# A nanobody against a DUF1798 family protein

The target was a DUF1798 family protein, or possibly one domain of it.

Target sequence: MLQQCIESLMNDIIRIEHYFKASKDGQQFNFVMDIQPFTEKVDKHLSMLENYKVQVISLPLMNEKKYQLMIAHIKDLSVSCFFSKTSKKVFIDQFKAVKHELHYLNRMINT

Its site combined helical surface, rich in charged and polar groups, with loops that exposed two phenylalanines. The binder was a nanobody, numbered here sequentially along its chain.

Starting design: QVQLQESGGGLVQPGGSLRLSCAASGTAFRLYLLGWYRQAPGKERELVASILGDGDTNYAESVEGRFTISRDNVKNTLYLQMNSLKPEDTAMYYCRDFTHRSWGQGTQVTVSS

Structure prediction before any mutation:
């Protein structure tokens, strides 16, 4: 259901923020043990959301371009959060945009 | 979007060497995690090697010690040096930008006597 897809992605961005803070604090992550399993989980949640794309882009403040950009930002964040080299400014800008859009979707499906 | 173009494939005898290249363009993306995958006829695509933005590398067991992944950040190019090639290395080899889930077109490597 669409509600579950949105909740899964909201949980994913919480984990993304946690990983970003950990990477800035010097934690190193392994591709096979850490990065790949997480990105596969995020990609599964994004593929489930795709089943509801028509419903999502029909919302008043959504459209095809915003939808695709949100997906692209989530994909980028799901990898970039693991690296201390990631620009804090760029990461936070993308993260806030995704968070805002997911909260909008969550609000709209609960009304 | 990142655009990826592989080159350097070909026919080689067992025990031979090849060097694959992958030119990355499209510029707005951070190339934090790049890799090489391969797909033999009738098999699933598998990870061969990966390299992080800090240079840390990872290899499939089947190629460890024989293949070396590297990157040139000036040329925005990813490399795979393949030594001691075996017939079972025969496959289409694909470059991947893992951050944006982008694939190259592939380059064929055939190891045959």
């Amino acid at each position: 259901m669409l509600q579950q897809c949105i909740e899964s992605l909201m949980n994913d961005i919480i984990r993304i923020e946690h990983y970003f803070k950990a990477s800035k604090d010097g934690q190193q992550f392994n591709f096979v043990m850490d990065i790949q399993p997480f990105t596969e989980k995020v990609d599964k949640h994004l593929s489930m959301l795709e089943n509801y794309k028509v419903q999502v882009i029909s919302l008043p403040l959504m459209n095809e371009k915003k939808y695709q950009l949100m997906i692209a930002h989530i994909k980028d964040l799901s990898v970039s959060c693991f690296f201390s080299k990631t620009s804090k400014k760029v990461f936070i800008d993308q993260f806030k945009a995704v968070k805002h859009e997911l909260h909008y979707l969550n609000r709209m499906i609960n009304t | 979007q990142v655009q990826l173009q592989e080159s350097g494939g070909g026919l080689v005898q067992p025990g031979g060497s090849l060097r694959l290249s992958c030119a990355a363009s499209g510029t707005a993306f951070r190339l934090y995690l790049l890799g090489w995958y391969r797909q033999a006829p009738g098999k699933e695509r598998e990870l061969v090697a990966s390299i992080l933005g800090d240079g840390d590398t990872n290899y499939a067991e089947s190629v460890e010690g024989r293949f070396t992944i590297s990157r040139d950040n000036v040329k925005n190019t990813l490399y795979l040096q393949m030594n001691s090639l075996k017939p079972e290395d025969t496959a289409m080899y694909y470059c991947r930008d893992f951050t944006h889930r982008s694939w190259g077109q592939g380059t064929q490597v055939t190891v045959s006597s």

All structures were computer models, and all binding outcomes were predictions drawn from them, not measurements.

## The hydrophobic patch and the charged helices

Trial 1 put arginine in place of Leu33, which lay against the target's Phe31 and Val79, and methionine in place of Leu52, which lay against its Phe83. The variant was predicted to bind more weakly than the starting design. It could not be placed reliably, perhaps because a charge suited this nonpolar patch poorly.

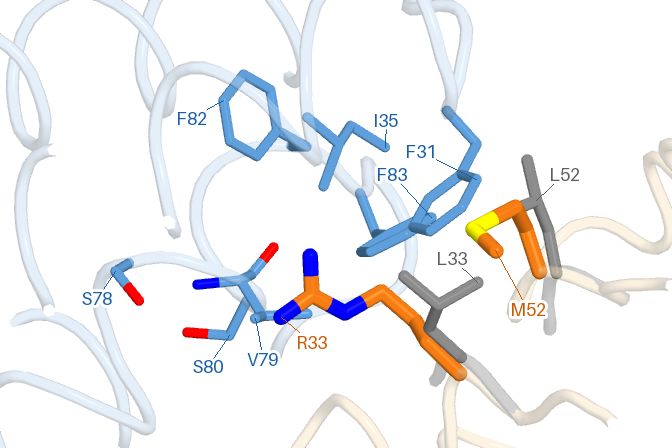
Arg33 and Met52, overlaid on the earlier pose near target Phe31, Val79 and Phe83, with old side chains gray, new ones orange and target residues blue. Each close-up shows one of several predicted models, with close polar atoms joined by dashes; the text counts only contacts that most of the models share.

Trial 2 introduced valine for Arg30, asparagine for Tyr32, tryptophan for Leu52 and phenylalanine for Arg101. On the target, Arg30 had paired with Asp76 and Tyr32 had touched Ser80 and Phe83, while Arg101 had paired with Asp43 and hydrogen-bonded to Ser78 and the Lys75 backbone. The predicted outcome was a large loss of affinity. The pose was uncertain, plausibly because neither salt bridge could survive.

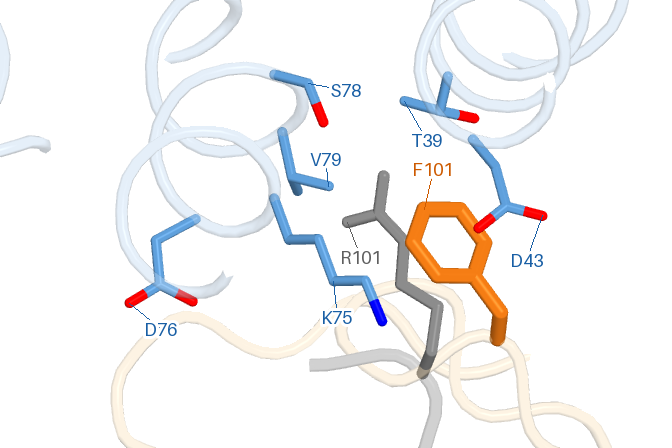
Phe101 near target Asp43, Lys75 and Ser78.

Trial 3 put histidine in place of Arg30, tryptophan of Gly53, asparagine of Phe98 and leucine of Arg101. Besides the arginine contacts, this involved Gly53's backbone hydrogen bond to target Lys85 and Phe98's packing against target Phe31. The substitutions greatly weakened predicted binding. No dependable pose emerged, and any of them could have been responsible.

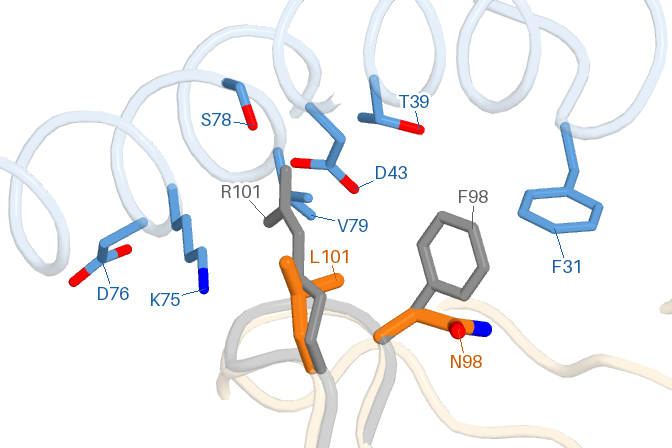
Leu101 and Asn98, overlaid on the earlier pose near target Phe31 and Asp43.

Trial 4 placed threonine at Ala28, which had no consistent contact, and asparagine at Thr99, which rested against target Asp76. Predicted engagement intensified, and the variant became the current lead. Asn99 hydrogen-bonded to Asp76 and packed against target Val79, although binder Tyr32 lost touch with target Phe83. Since Thr28 made no lasting contact, the well-placed amide was the likelier cause.

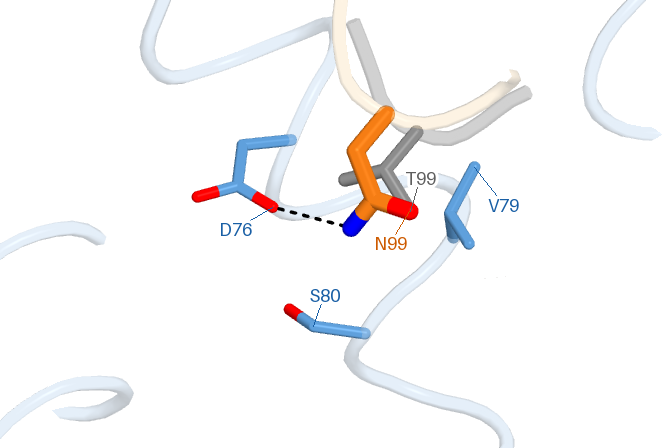
Asn99 beside target Asp76, Val79 and Ser80.

Trial 5 put aspartate in place of Leu52, beside target Phe83, and leucine in place of Arg101, the partner of target Asp43. The variant was predicted to bind far more weakly than the current lead. Its placement was doubtful, but leucine could supply neither arginine's charge nor its side-chain hydrogen bonds.

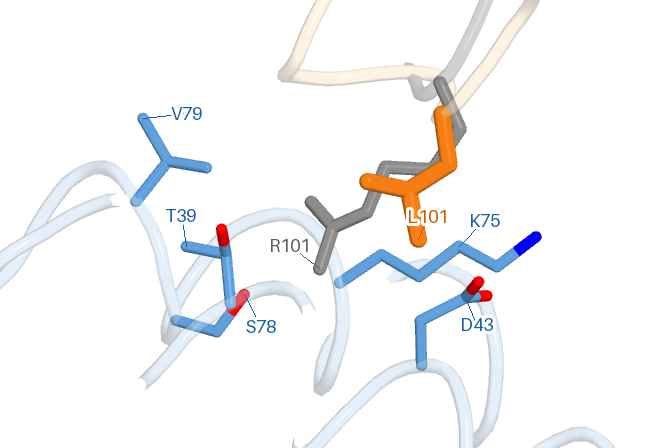
Leu101 near target Asp43, Lys75 and Ser78.

Trial 6 introduced leucine for Asn58, which grazed target Phe31 and Val32, and methionine for Asn99, which bonded to target Asp76. The prediction was a steep loss of affinity. The model settled on no trustworthy pose; methionine's inability to donate that hydrogen bond may have contributed.

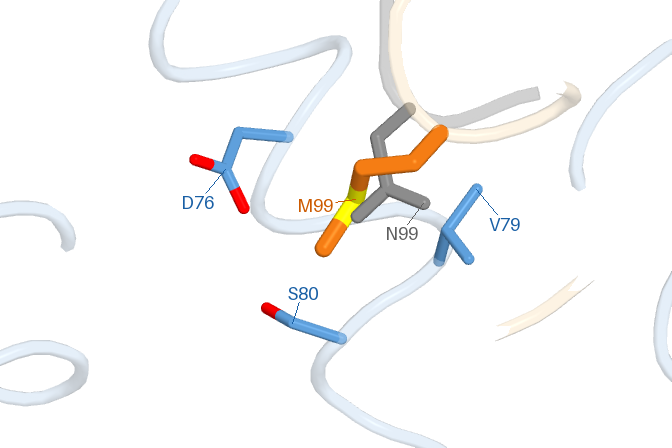
Met99 near target Asp76 and Val79.

Trial 7 put phenylalanine in place of Leu33, nestled among target Phe31, Val79 and Phe83, and aspartate in place of Arg101, paired with target Asp43. The pair sharply weakened predicted binding and left the pose unresolved. Aspartate would presumably repel Asp43, and the larger ring may have crowded its neighbours.

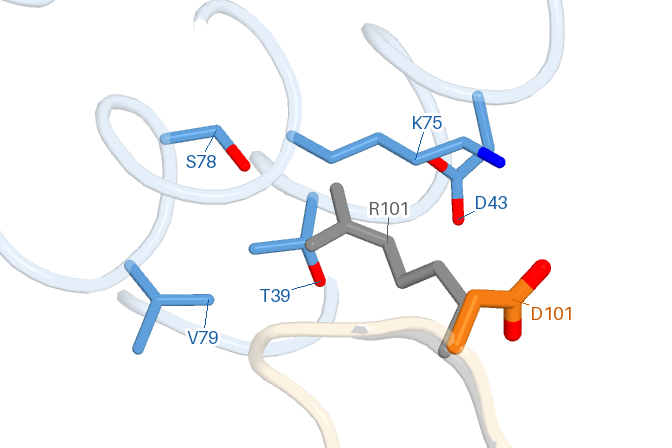
Asp101, overlaid on the earlier pose near target Asp43 and Lys75.

## CDR2 and the loop from Phe83 to Lys85

Trial 8 placed serine at Leu52, which packed against target Phe83, and aspartate at Gly55, which had no regular partner. Predicted engagement intensified greatly, making this the current lead. Ser52 still touched Phe83, and Asp55 formed a salt bridge with target Lys85. Binder Leu31 now reached Lys85, while binder Asp54 met Phe83 and hydrogen-bonded to the target's Ser84 backbone. The smaller side chain may have let the loops approach, helped by the new charge pair.

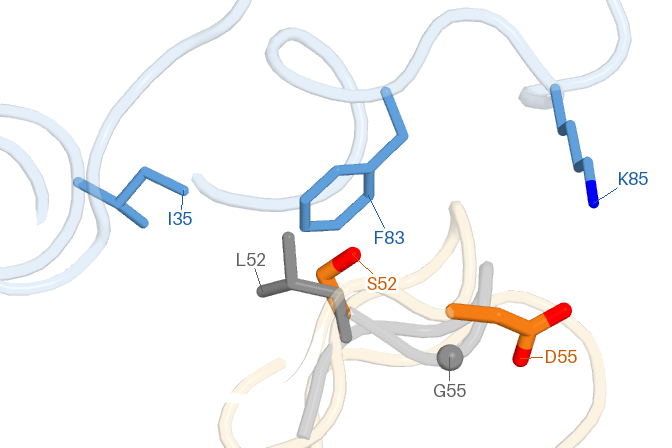
Ser52 and Asp55 beside target Phe83 and Lys85.

Trial 9 put serine in place of Leu31, which leaned on target Lys85, and leucine in place of Gly53, which brushed Phe83 and Lys85. The variant was predicted to bind more weakly than the current lead. Leu53 packed against Phe83, but Ser31 had no stable contact. Binder Asp55 lost its salt bridge, and Asp54 lost its Ser84 packing and its bond to the Lys85 backbone, suggesting that the loops had shifted.

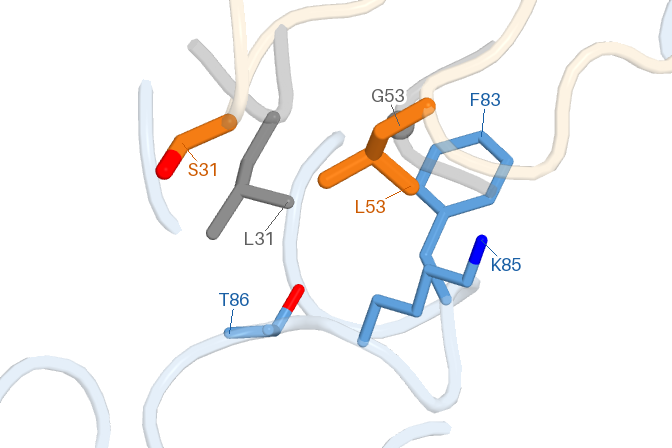
Leu53 and Ser31 near target Phe83 and Lys85.

Trial 10 introduced methionine for Ser52, against target Phe83, and threonine for Phe98, against target Phe31. The predicted outcome was a large loss of affinity. Met52 retained its contact, but Thr98 touched target Val79 instead of Phe31. Binder Asp54 lost its Phe83 contact and Ser84 hydrogen bonds, possibly because methionine propped the loops apart.

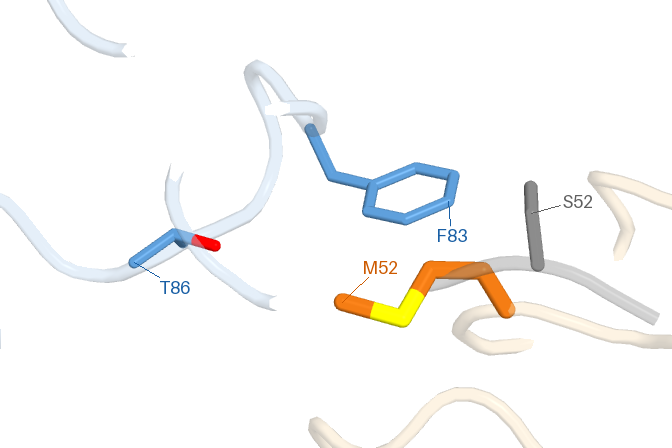
Met52 near target Phe83 and Thr86.

## Across the site

Trial 11 put proline in place of Leu33, histidine of Asn58, tyrosine of His100 and serine of Arg101. Leu33 had occupied the hydrophobic patch, Asn58 had skimmed target Phe31, His100 had lacked a partner, and Arg101 had held target Asp43. Together the substitutions severely weakened predicted binding. The pose was unreliable, though serine was probably too short to replace arginine's bonds.

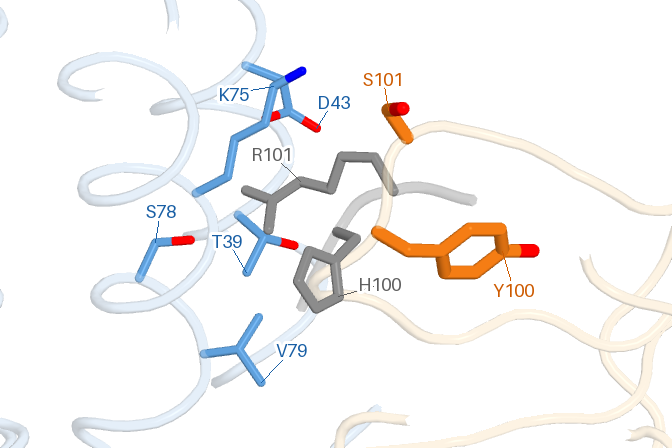
Ser101 and Tyr100, overlaid on the earlier pose near target Asp43 and Lys75.

Trial 12 placed isoleucine at Ser52, beside target Phe83, and threonine at Asp55, the partner of target Lys85. Predicted engagement faded sharply. Ile52 touched Phe83, but the salt bridge disappeared, along with binder Asp54's hold on Phe83 and Ser84. The parallel with methionine suggested that bulk at position 52 displaced Asp54.

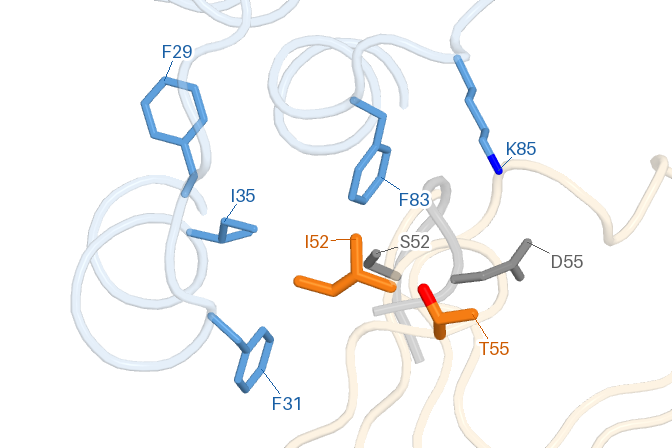
Ile52 and Thr55 near target Phe83 and Lys85.

Trial 13 introduced isoleucine for Leu33, alanine for Gly53, tryptophan for Phe98 and serine for Arg101. Leu33 and Phe98 had flanked target Phe31, Gly53 had brushed Phe83 and Lys85, and Arg101 had paired with Asp43. The variant was predicted to bind far more weakly than the current lead. With no credible pose, the missing arginine was a plausible but unproven cause.

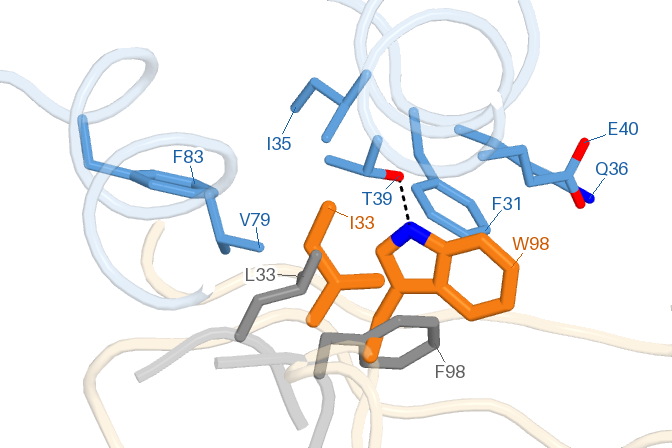
Ile33 and Trp98 near target Phe31, Val79 and Phe83.

## The aromatic loops and their polar edges

Trial 14 put asparagine in place of both Thr28 and Asp56, neither in sustained contact, glycine in place of Ser52, against target Phe83, and tyrosine in place of Asn58, which grazed target Phe31. The prediction was a gain of affinity, and this became the current lead. Tyr58 packed against target Phe31 and Val32, its broad ring probably covering them better. Gly52 and Asn56 made only glancing contacts, and Asn28 nothing lasting. Binder Asp55 lost its salt bridge, which therefore appeared dispensable here.

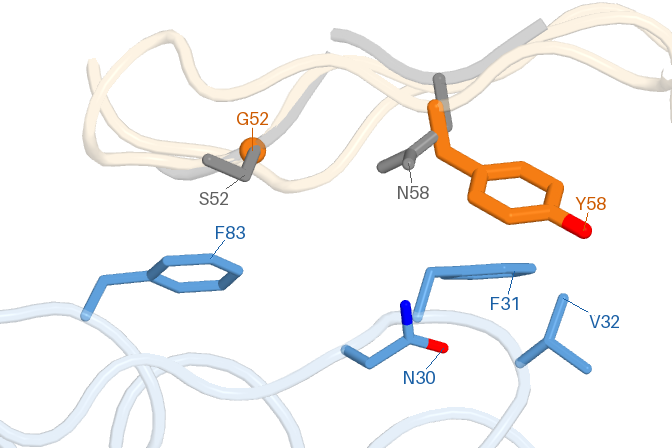
Tyr58 and Gly52 beside target Phe31, Val32 and Phe83.

Trial 15 introduced aspartate for Leu31, methionine for Asp54, isoleucine for Tyr58 and glutamine for Asn99. On the target, Leu31 had touched Lys85, Asp54 had hydrogen-bonded to Ser84 and Lys85, Tyr58 had covered Phe31 and Val32, and Asn99 had bonded to Asp76. The substitutions greatly weakened predicted binding. No pose was convincing, and the loss of Asp54's carboxylate was only one candidate explanation.

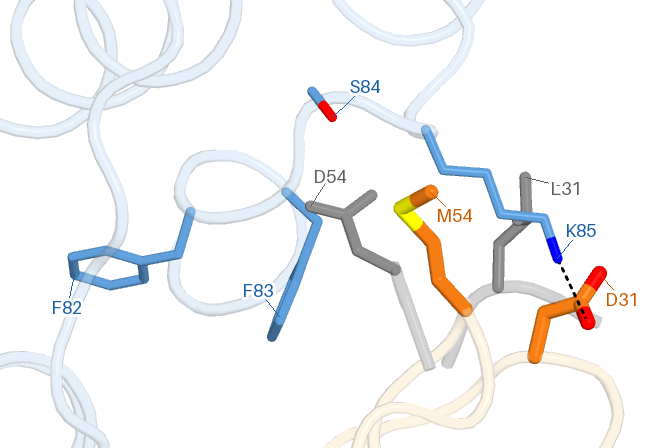
Met54 and Asp31 near target Phe83, Ser84 and Lys85.

Trial 16 put glutamine in place of Gly53, lightly touching target Phe83 and Lys85, and lysine in place of Asn99, which met Asp76 and Val79. Predicted engagement faded markedly. Gln53 packed against Phe83 and Lys85, Lys99 formed a salt bridge with Asp76, and binder Tyr32 reached target Ser80 and Phe83. However, binder Leu31 left Lys85 and Asp54 lost its Ser84 hydrogen bonds. The new contacts apparently could not compensate for the disturbed loop.

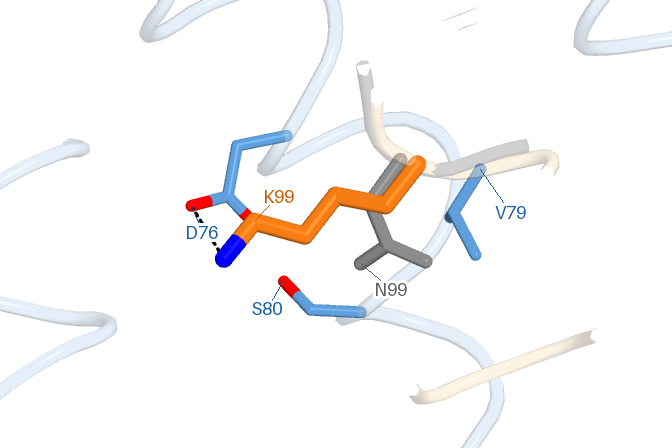
Lys99 beside target Asp76 and Val79.

## What the site favored

The best design came from trial 14. It carried Asn28, Gly52, Asp55, Asn56, Tyr58 and Asn99, had a confidently modeled interface, and was predicted to bind far better than the starting design.

Final design: QVQLQESGGGLVQPGGSLRLSCAASGTNFRLYLLGWYRQAPGKERELVASIGGDDNTYYAESVEGRFTISRDNVKNTLYLQMNSLKPEDTAMYYCRDFNHRSWGQGTQVTVSS

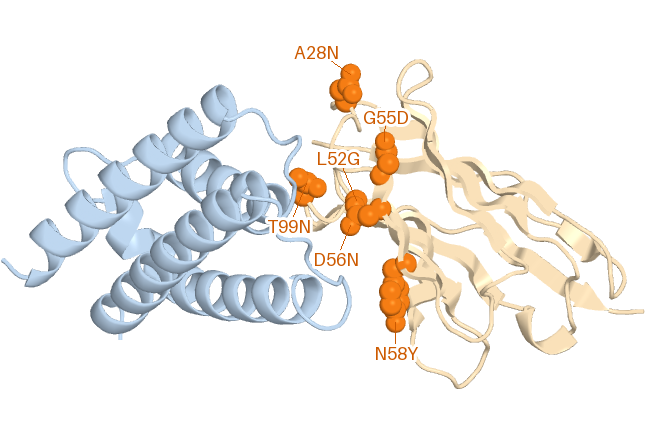
The final complex, with the target pale blue, the binder pale orange and side chains differing from the start as orange spheres.

The predictions favored a hydrophobic cluster of binder Leu33, Leu47, Tyr58 and Phe98, joined by Ser50, around target Phe31. Against the helices, they favored arginine at binder position 101, reaching Asp43, Lys75 and Ser78, and asparagine at 99, bonding to Asp76. At the target's Phe83 to Lys85 loop, they favored binder Asp54 for hydrogen bonding and Leu31 for packing, with serine or glycine at 52 and glycine at 53 apparently leaving room for a close approach.

Substitutions always came in groups, so these preferences remain inferences. The predictions argued against replacing Arg101 or Leu33, adding bulk at 52 or 53, and gaining new contacts at the expense of Asp54's hydrogen bonds.